Side-chain swaps in a minibinder against a hemerythrin-like protein

The target was a hemerythrin-like metal-binding protein from Betaproteobacteria, possibly a single domain of it. The site lay across its helices and took in its N-terminal loop. The binder had 64 residues and approached with two helices joined by a loop. Nothing was measured: every structure and outcome here was computed.

Target sequence: MPITRWNTDLSVGVEKLDTDHQQLIATMNTVFDALLQGNSASTARKALLTLQEYVNDHFLREEKWMLKNAYVELDRHKQEHDALRQHVARLLELPQHSDDQLAVEMLVVLRDWLLGHIARSDRAAAH

Starting binder, the first working design: MKSSKKSKKKEKRLALLMKLAAKWKKDLEDIDKDSPIYKLQKQFYEYLIPYVKKKREKLEKEAA

Modelled complex:
């Protein structure tokens, strides 16, 4: 069972941003399932590495798209992407005490970032 | 006591899940109910709670 699912109430009105949020939700669901099934060792680290590739590659492509289309909130959006990159890098560098602990830390980071990102994007879109 | 290593790992995992649920409950209490993020945080918390309850019940049944 997924911890959350995408729905239109989560949309911030920009398809590129909504696509990012959908993929982060998919990562959260993968990590949560691994934690519940007791196989975090093979899944949490792998999901973290996949997330690292995502925030390094996909976010850069979206930033280029925003620049090309003169997206007015590009600088703020890039700062939020940079913050997530830093959190992911920190998780990769932490000593491994428990794969379950890594999975929980990933859920916390992703949830905090997603809530903050949607909240700030919602206010911008309201105007 | 038998199979205690596997059962102890399940107990530690349950403790982590309970800690996460407590944190997310507290976060939900601090979020303005009119905020657009309130509904999303409520979804996270309310999906987590049934899983924690199910795992607790399963572990208690296995210990009996």
């Amino acid at each position: 069972m997924p911890i959350t699912r995408w729905n239109t109430d989560l949309s911030v009105g920009v398809e590129k941003l909504d696509t990012d949020h959908q993929q982060l939700i998919a990562t959260m669901n993968t990590v949560f399932d691994a934690l519940l099934q007791g196989n975090s060792a093979s899944t949490a680290r792998k999901a973290l590495l996949t997330l690292q590739e995502y925030v390094n590659d996909h976010f850069l492509r979206e930033e280029k798209w925003m620049l090309k289309n003169a997206y007015v909130e590009l600088d703020r959006h890039k700062q939020e992407h940079d913050a997530l990159r830093q959190h992911v890098a920190r998780l990769l560098e932490l000593p491994q005490h428990s794969d379950d602990q890594l999975a929980v830390e990933m859920l916390v980071v992703l949830r905090d970032w997603l809530l903050g990102h949607i909240a700030r994007s919602d206010r911008a879109a309201a105007h | 006591m038998k199979s205690s290593k596997k059962s102890k790992k399940k107990e530690k995992r349950l403790a982590l899940l309970m800690k996460l649920a407590a944190k997310w409950k507290k976060d939900l209490e601090d979020i303005d109910k009119d905020s657009p993020i309130y509904k999303l945080q409520k979804q996270f918390y309310e999906y987590l709670i049934p899983y924690v309850k199910k795992k607790r019940e399963k572990l208690e049944k296995e210990a009996a």

1. The p.Trp24Glu/p.Tyr51Leu variant was predicted to lose affinity. Binder Trp24, in the first helix, had lain against target Ile3 and Arg111; glutamate formed a salt bridge with the arginine but gave up that packing. Leu51, in the second helix, still touched target Leu36. The charge pair probably could not replace a broad aromatic surface, and the variant was dropped.

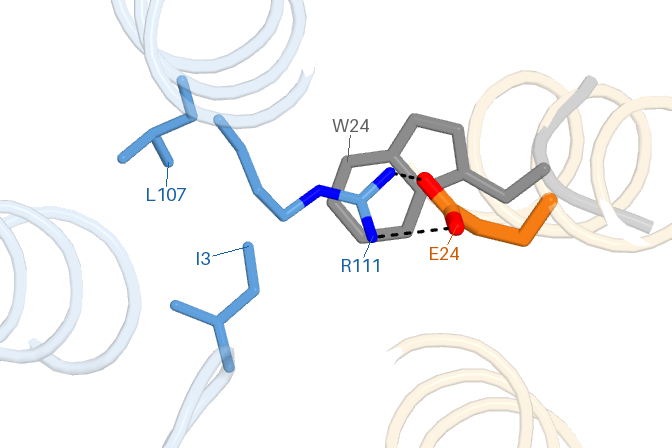
The p.Trp24Glu swap near target Ile3, Leu107 and Arg111, with the old side chain gray, the new one orange and target residues blue. Each close-up shows one of several predicted models, with close polar atoms joined by dashes; the text counts only contacts that most of the models share.

2. With p.Leu17Tyr/p.Lys55Val, binding was expected to be comparable. Binder position 17 left target Leu35 and Leu36 for Val104, while position 55 lost a marginal contact with Leu36. One hydrophobic contact may simply have stood in for another, and the working design stayed unchanged.

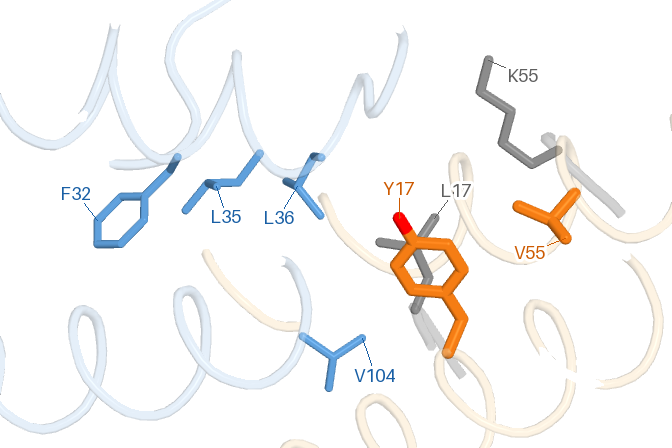
The p.Leu17Tyr/p.Lys55Val swaps with target Phe32, Leu35, Leu36 and Val104.

3. The p.Asp27Pro/p.Leu40Ile/p.Tyr51Gln variant was modelled as a worse binder than the working design. Proline removed the binder's salt bridge to target Arg111 and may also have strained the first helix. Ile40 kept target Leu10 but lost Leu115, whereas Gln51 still met Leu36. Either loss could have mattered, and none of the swaps was kept.

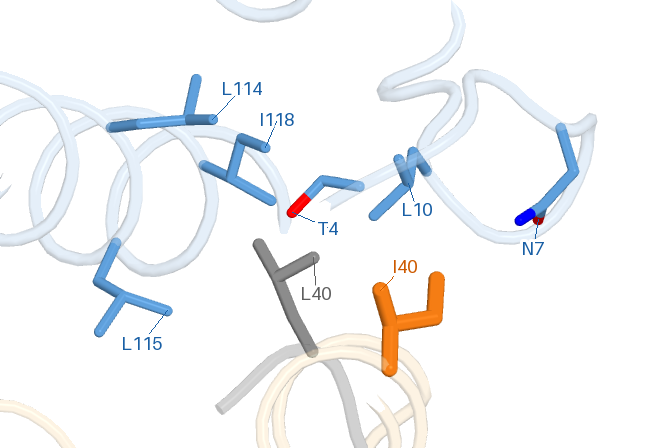
The p.Leu40Ile swap with target Leu10, Leu114, Leu115 and Ile118.

4. The p.Leu17Ile/p.Leu20Asn variant was predicted to lose a great deal of affinity and could not be placed reliably on the target. Binder Leu17 had rested on target Leu35 and Leu36, and Leu20 had grazed Val104, Leu107 and Val108. A polar amide plausibly suited that greasy patch badly, although the branched isoleucine may have contributed. Both were discarded.

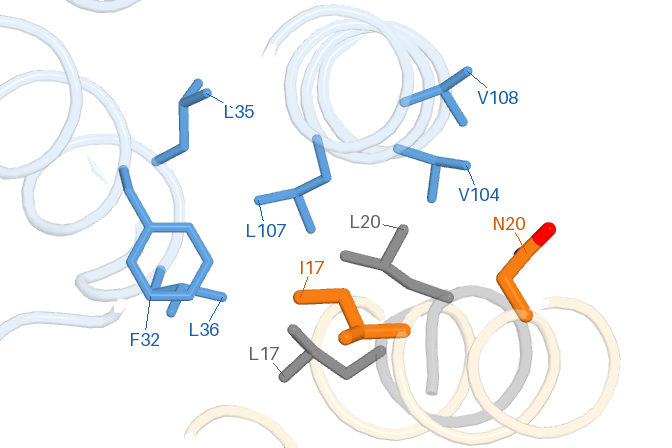
The p.Leu17Ile/p.Leu20Asn swaps with target Leu35, Leu36, Val104, Leu107 and Val108.

5. With p.Pro36Met/p.Ile37Ser, computed binding was about the same. In the binder's loop, methionine exchanged proline's contact with target Asp122 for Asp9, Ala119 and Arg123. Next door, serine lost isoleucine's hold on target Ala119 and only brushed Leu115. Gain and loss may have cancelled, so the working design stood.

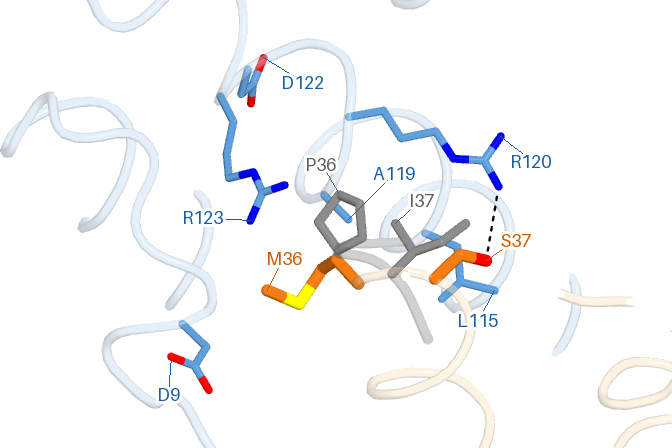
The p.Pro36Met/p.Ile37Ser swaps with target Asp9, Leu115, Ala119, Asp122 and Arg123.

6. The p.Arg13Ser/p.Lys23Gln variant came out as a poorer predicted binder and was set aside. Binder Arg13 had packed against target Leu35, hydrogen-bonded to its backbone and paired with Asp100; serine only touched Asp100. Gln23 removed a positive charge near target Arg111 but lost contact with Val108. Any electrostatic relief was apparently outweighed by the missing contacts.

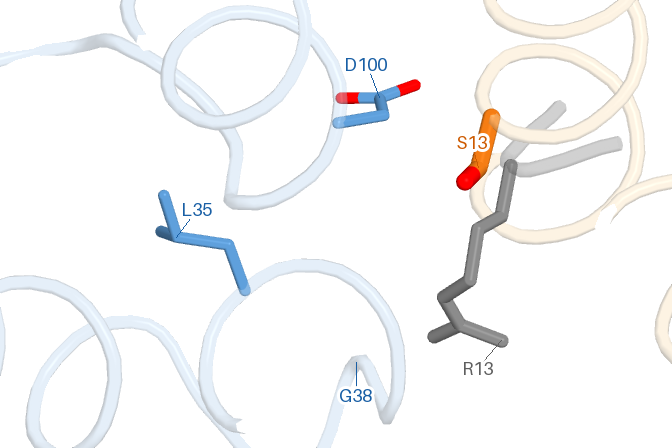
The p.Arg13Ser swap with target Leu35, Gly38 and Asp100.

7. The p.Leu16Val/p.Pro36Arg/p.Leu48Val variant was expected to lose affinity heavily, and no dependable complex emerged. Binder Leu16 had contacted target Asp100 and Gln101, Pro36 had met Asp122, and Leu48 had leaned on Phe32. Valine is shorter than leucine and less comfortable in helices, so both helices may have suffered, but the loop swap could not be excluded. All were dropped.

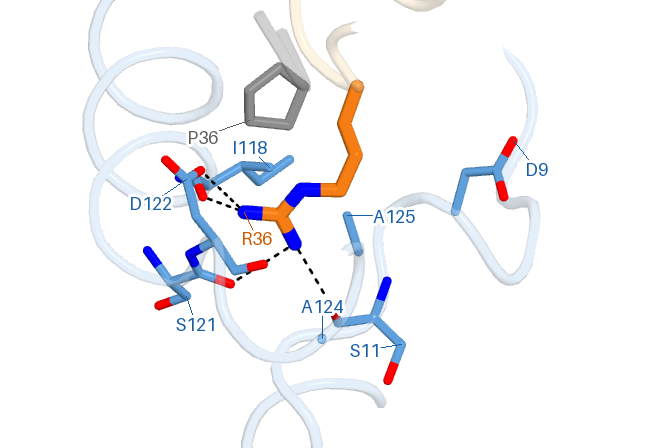
The p.Pro36Arg swap with target Asp9, Ile118, Ser121 and Asp122.

8. With p.Arg13Lys/p.Trp24His, predicted binding was far poorer, and the binder's placement was uncertain. Lysine preserved the charge that had faced target Asp100, but not arginine's hydrogen-bonding geometry. Histidine offered a smaller, more polar ring where tryptophan had covered target Ile3 and Arg111. Either could have been responsible, and neither was retained.

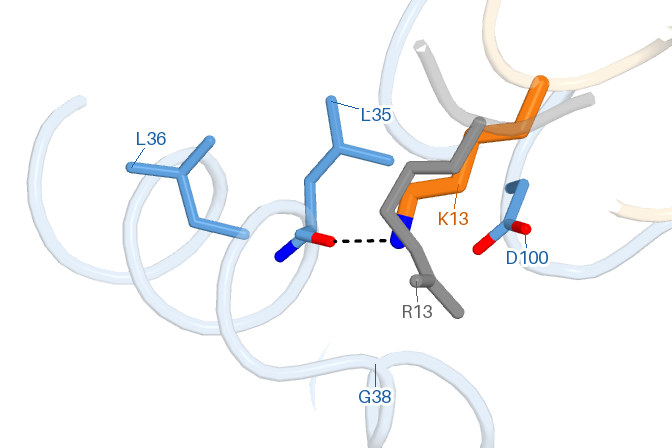
The p.Arg13Lys swap with target Leu35, Leu36, Gly38 and Asp100.

9. The p.Lys9Ser/p.Trp24Arg variant was modelled as a much worse binder, with no trustworthy arrangement on the target, and was rejected. Binder Lys9 had only skimmed target Asp100. Replacing Trp24 seemed the likelier cause, since it removed the ring and would have brought a positive charge up to target Arg111.

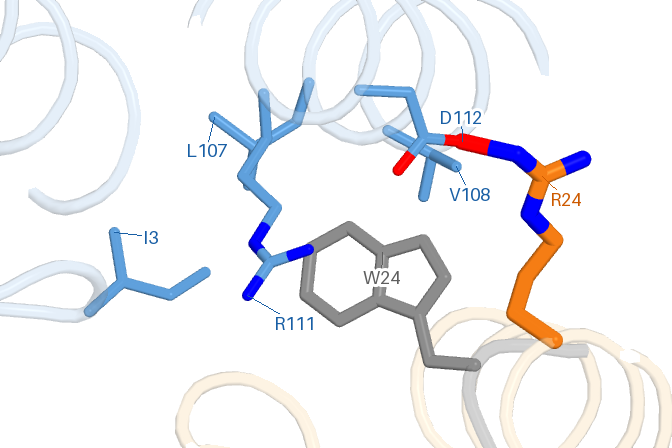
The p.Trp24Arg swap with target Ile3, Val108, Arg111 and Asp112.

10. The p.Ser7Thr/p.Lys55Glu variant was predicted to gain affinity and became the working design. Neither new residue touched the target consistently, and binder Lys55 had only grazed target Leu36. Elsewhere, binder Leu20 settled onto target Val104, while the salt bridge from binder Arg13 to target Asp100 and the hydrogen bond from binder Gln41 to target Arg111 disappeared. The contacts did not explain the gain.

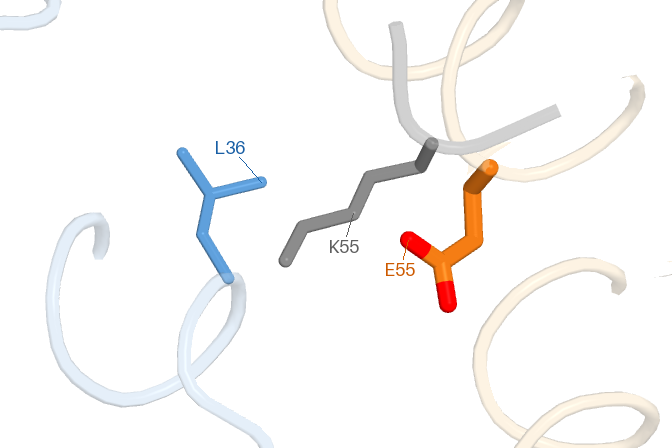
The p.Lys55Glu swap beside target Leu36.

11. With p.Pro50Ile/p.Tyr51Ser, binding was expected to be better, and both swaps were carried forward. Binder Pro50 had made no lasting contact, whereas isoleucine reached target Met1. Ser51 kept tyrosine's contacts with target Phe32 and Leu36 and added Met1. Binder Gln43 also gained hydrogen bonds to target Thr4 and the Arg5 backbone. Removing a proline and a bulky ring may have seated the second helix better against the target's N-terminal loop.

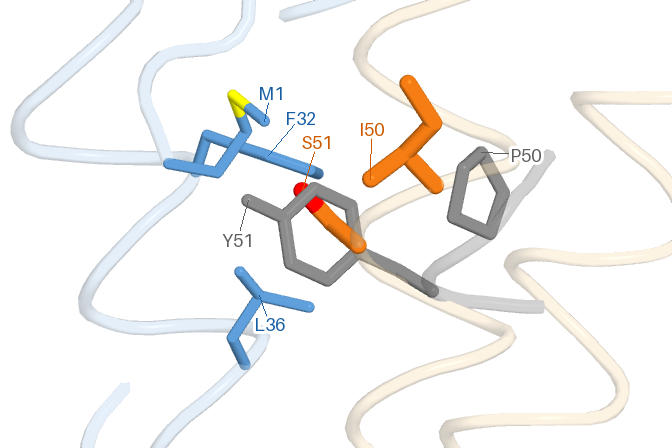
The p.Pro50Ile/p.Tyr51Ser swaps with target Met1, Phe32 and Leu36.

12. The p.Leu28Val/p.Tyr47Asn/p.Glu55Leu variant was a better binder by prediction and became the working design. Binder Tyr47 had spread across target Met1 through Arg5; asparagine touched only Ile3 but hydrogen-bonded to its backbone. Binder position 28 stayed off the interface, and Leu55 just brushed target Leu36. An amide suits exposed loop backbone, so the new bond was a plausible contributor, though it was not tested alone.

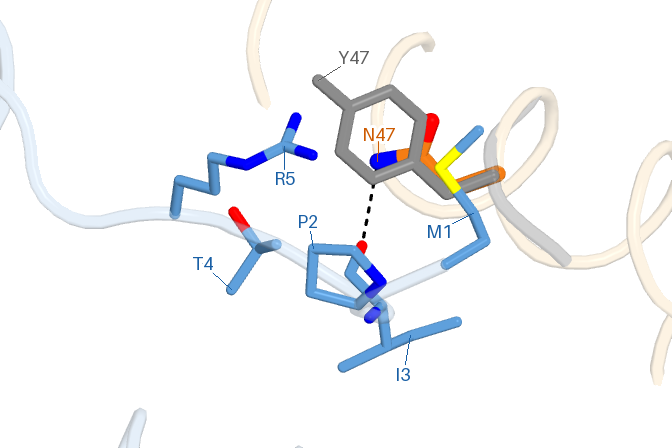
The p.Tyr47Asn swap with target Met1, Pro2, Ile3, Thr4 and Arg5.

13. The p.Asp32Pro/p.Lys53Glu variant was predicted to keep the working design's affinity and was not adopted. Neither binder position, one in the loop and one in the second helix, engaged the target before or afterwards. That distance from the interface probably explained the tolerance.

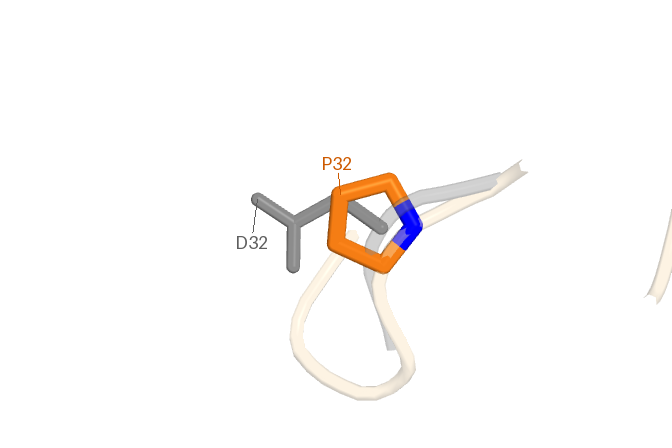
The p.Asp32Pro swap, with no target residue close enough to draw.

14. With p.Ile37Tyr/p.Phe44His/p.Asn47Leu, modelled binding was much poorer. Binder Tyr37 kept target Ala119 but lost Leu115 and Ile118. His44 hydrogen-bonded to target Thr4 and Arg111, yet gave up phenylalanine's packing on Met28 and Leu115. Leu47 reached target Met1 but could not bond to the Ile3 backbone. The new polar contacts apparently failed to cover these losses, and the variant was discarded.

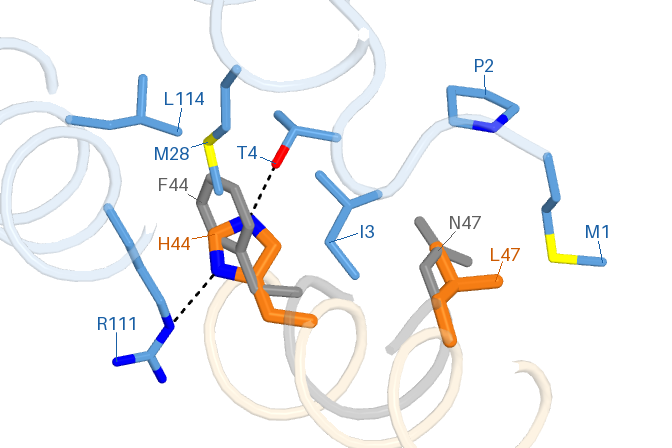
The p.Phe44His/p.Asn47Leu swaps with target Met1, Ile3, Thr4, Met28 and Arg111.

15. The p.Trp24Glu/p.Lys39Asn/p.Gln41Phe variant was computed to be a far worse binder and was dropped. Binder Glu24 again paired with target Arg111 while abandoning Ile3. Phe41 added packing on Arg111 to glutamine's contact with target Leu115, and Asn39 hardly reached target Asn7. Binder Phe44 lost target Thr4 and Leu115. A ring at position 41 seemingly could not make up for the tryptophan.

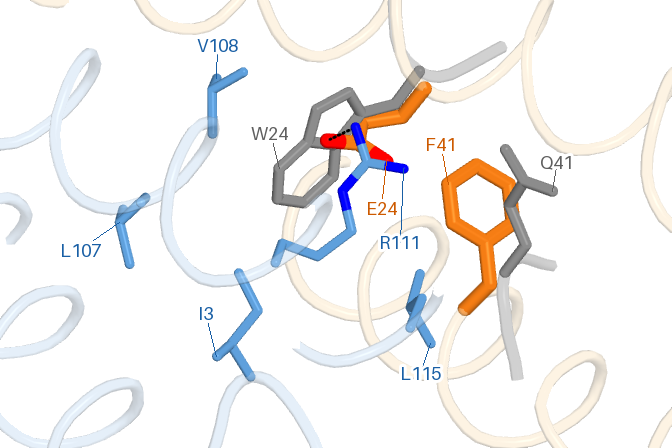
The p.Trp24Glu/p.Gln41Phe swaps with target Ile3, Arg111 and Leu115.

16. The p.Leu17Tyr/p.Trp24Leu/p.Leu40Phe variant was predicted to lose affinity sharply and was rejected. Binder Tyr17 kept target Leu35, but Leu24 held only Arg111 and lost Ile3. Phe40 added target Thr4, Ile25 and Met28 to leucine's Leu10 and Leu115, with a backbone hydrogen bond to Thr4, while binder Phe44 lost Leu115. Hydrophobicity alone appeared insufficient at position 24, although crowding by Phe40 was also possible.

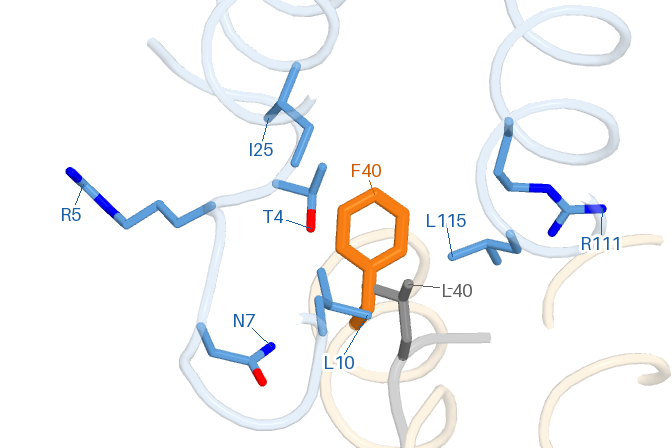
The p.Leu40Phe swap with target Thr4, Leu10, Ile25 and Leu115.

17. With p.Leu40His/p.Ala63Ile, expected binding was comparable, and the working design was retained. Binder His40 preserved the packing on target Leu10 and Leu115 and added Asp9, while position 63 remained clear of the target. Binder Ile37 lost target Ile118, and binder Gln43 lost its bond to target Thr4. Position 40 evidently could accommodate a partly polar ring.

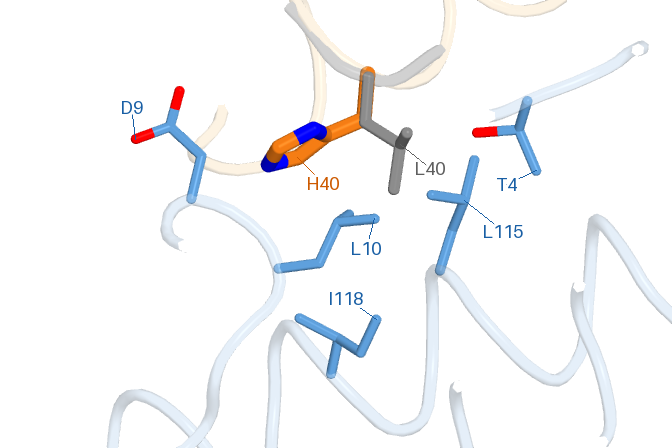
The p.Leu40His swap with target Asp9, Leu10 and Leu115.

18. The p.Arg13Lys/p.Leu17Ile variant was a worse binder in the model and was not kept. Binder Lys13 maintained the hydrogen bond to the target Leu35 backbone and the packing on Leu35 and Asp100, losing only Gly38. Ile17 still touched Leu35. Such similar contacts explained little, though finer differences in shape may have mattered.

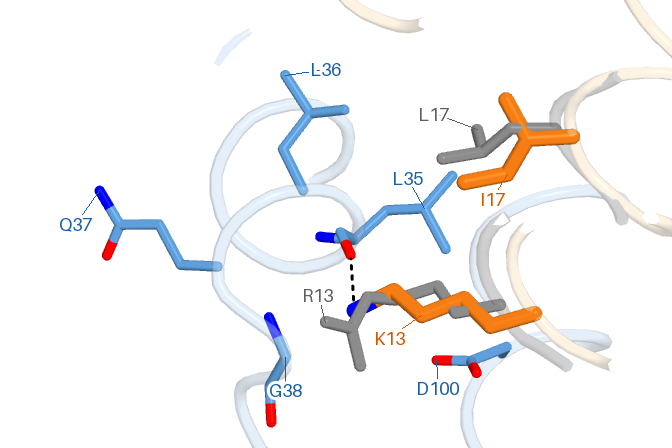
The p.Arg13Lys/p.Leu17Ile swaps with target Leu35, Gly38 and Asp100.

The best design was variant 12, which differed from the start by p.Ser7Thr/p.Leu28Val/p.Tyr47Asn/p.Pro50Ile/p.Tyr51Ser/p.Lys55Leu. It was predicted to bind far better than the start, with a confidently modelled interface.

Final binder: MKSSKKTKKKEKRLALLMKLAAKWKKDVEDIDKDSPIYKLQKQFYENLIISVKKLREKLEKEAA

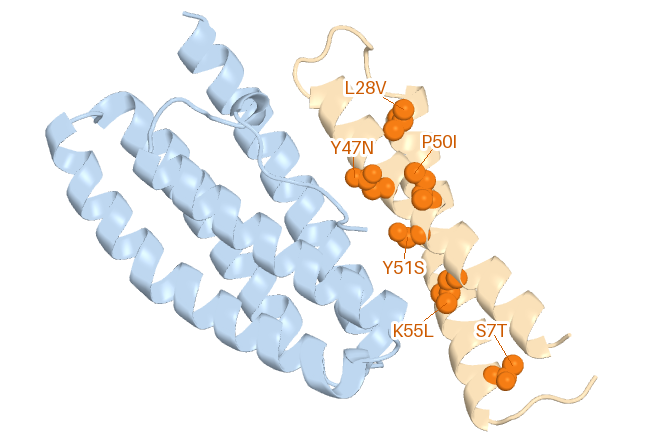
The final complex, with the target pale blue, the binder pale orange and side chains that differ from the start as orange spheres.

For this target, the predictions favored a largely hydrophobic interface with a few well-placed polar groups. On the binder's first helix, that meant Trp24 over target Ile3 and Arg111, Asp27 paired with Arg111, and Arg13 at the Leu35 backbone. Binder leucines 16, 17 and 20 lay against target Asp100 and Gln101, Leu35, and Val104, respectively.

On the second helix, they favored hydrophobic Ile37, Leu40, Phe44 and Leu48 against the target surface formed by Leu10, Met28, Phe32, Leu115 and Ile118. Binder Gln43 and Asn47 supplied amides for the target's N-terminal loop, and a small serine sufficed at binder position 51.

The clearest thing to avoid was replacing binder Trp24, since every variant that did so fared worse. The predictions also went against variants that replaced binder Arg13, made positions 20 or 44 polar, shortened leucines 16 and 48, or put proline at 27. Because swaps always came in groups, each of these preferences remained an inference.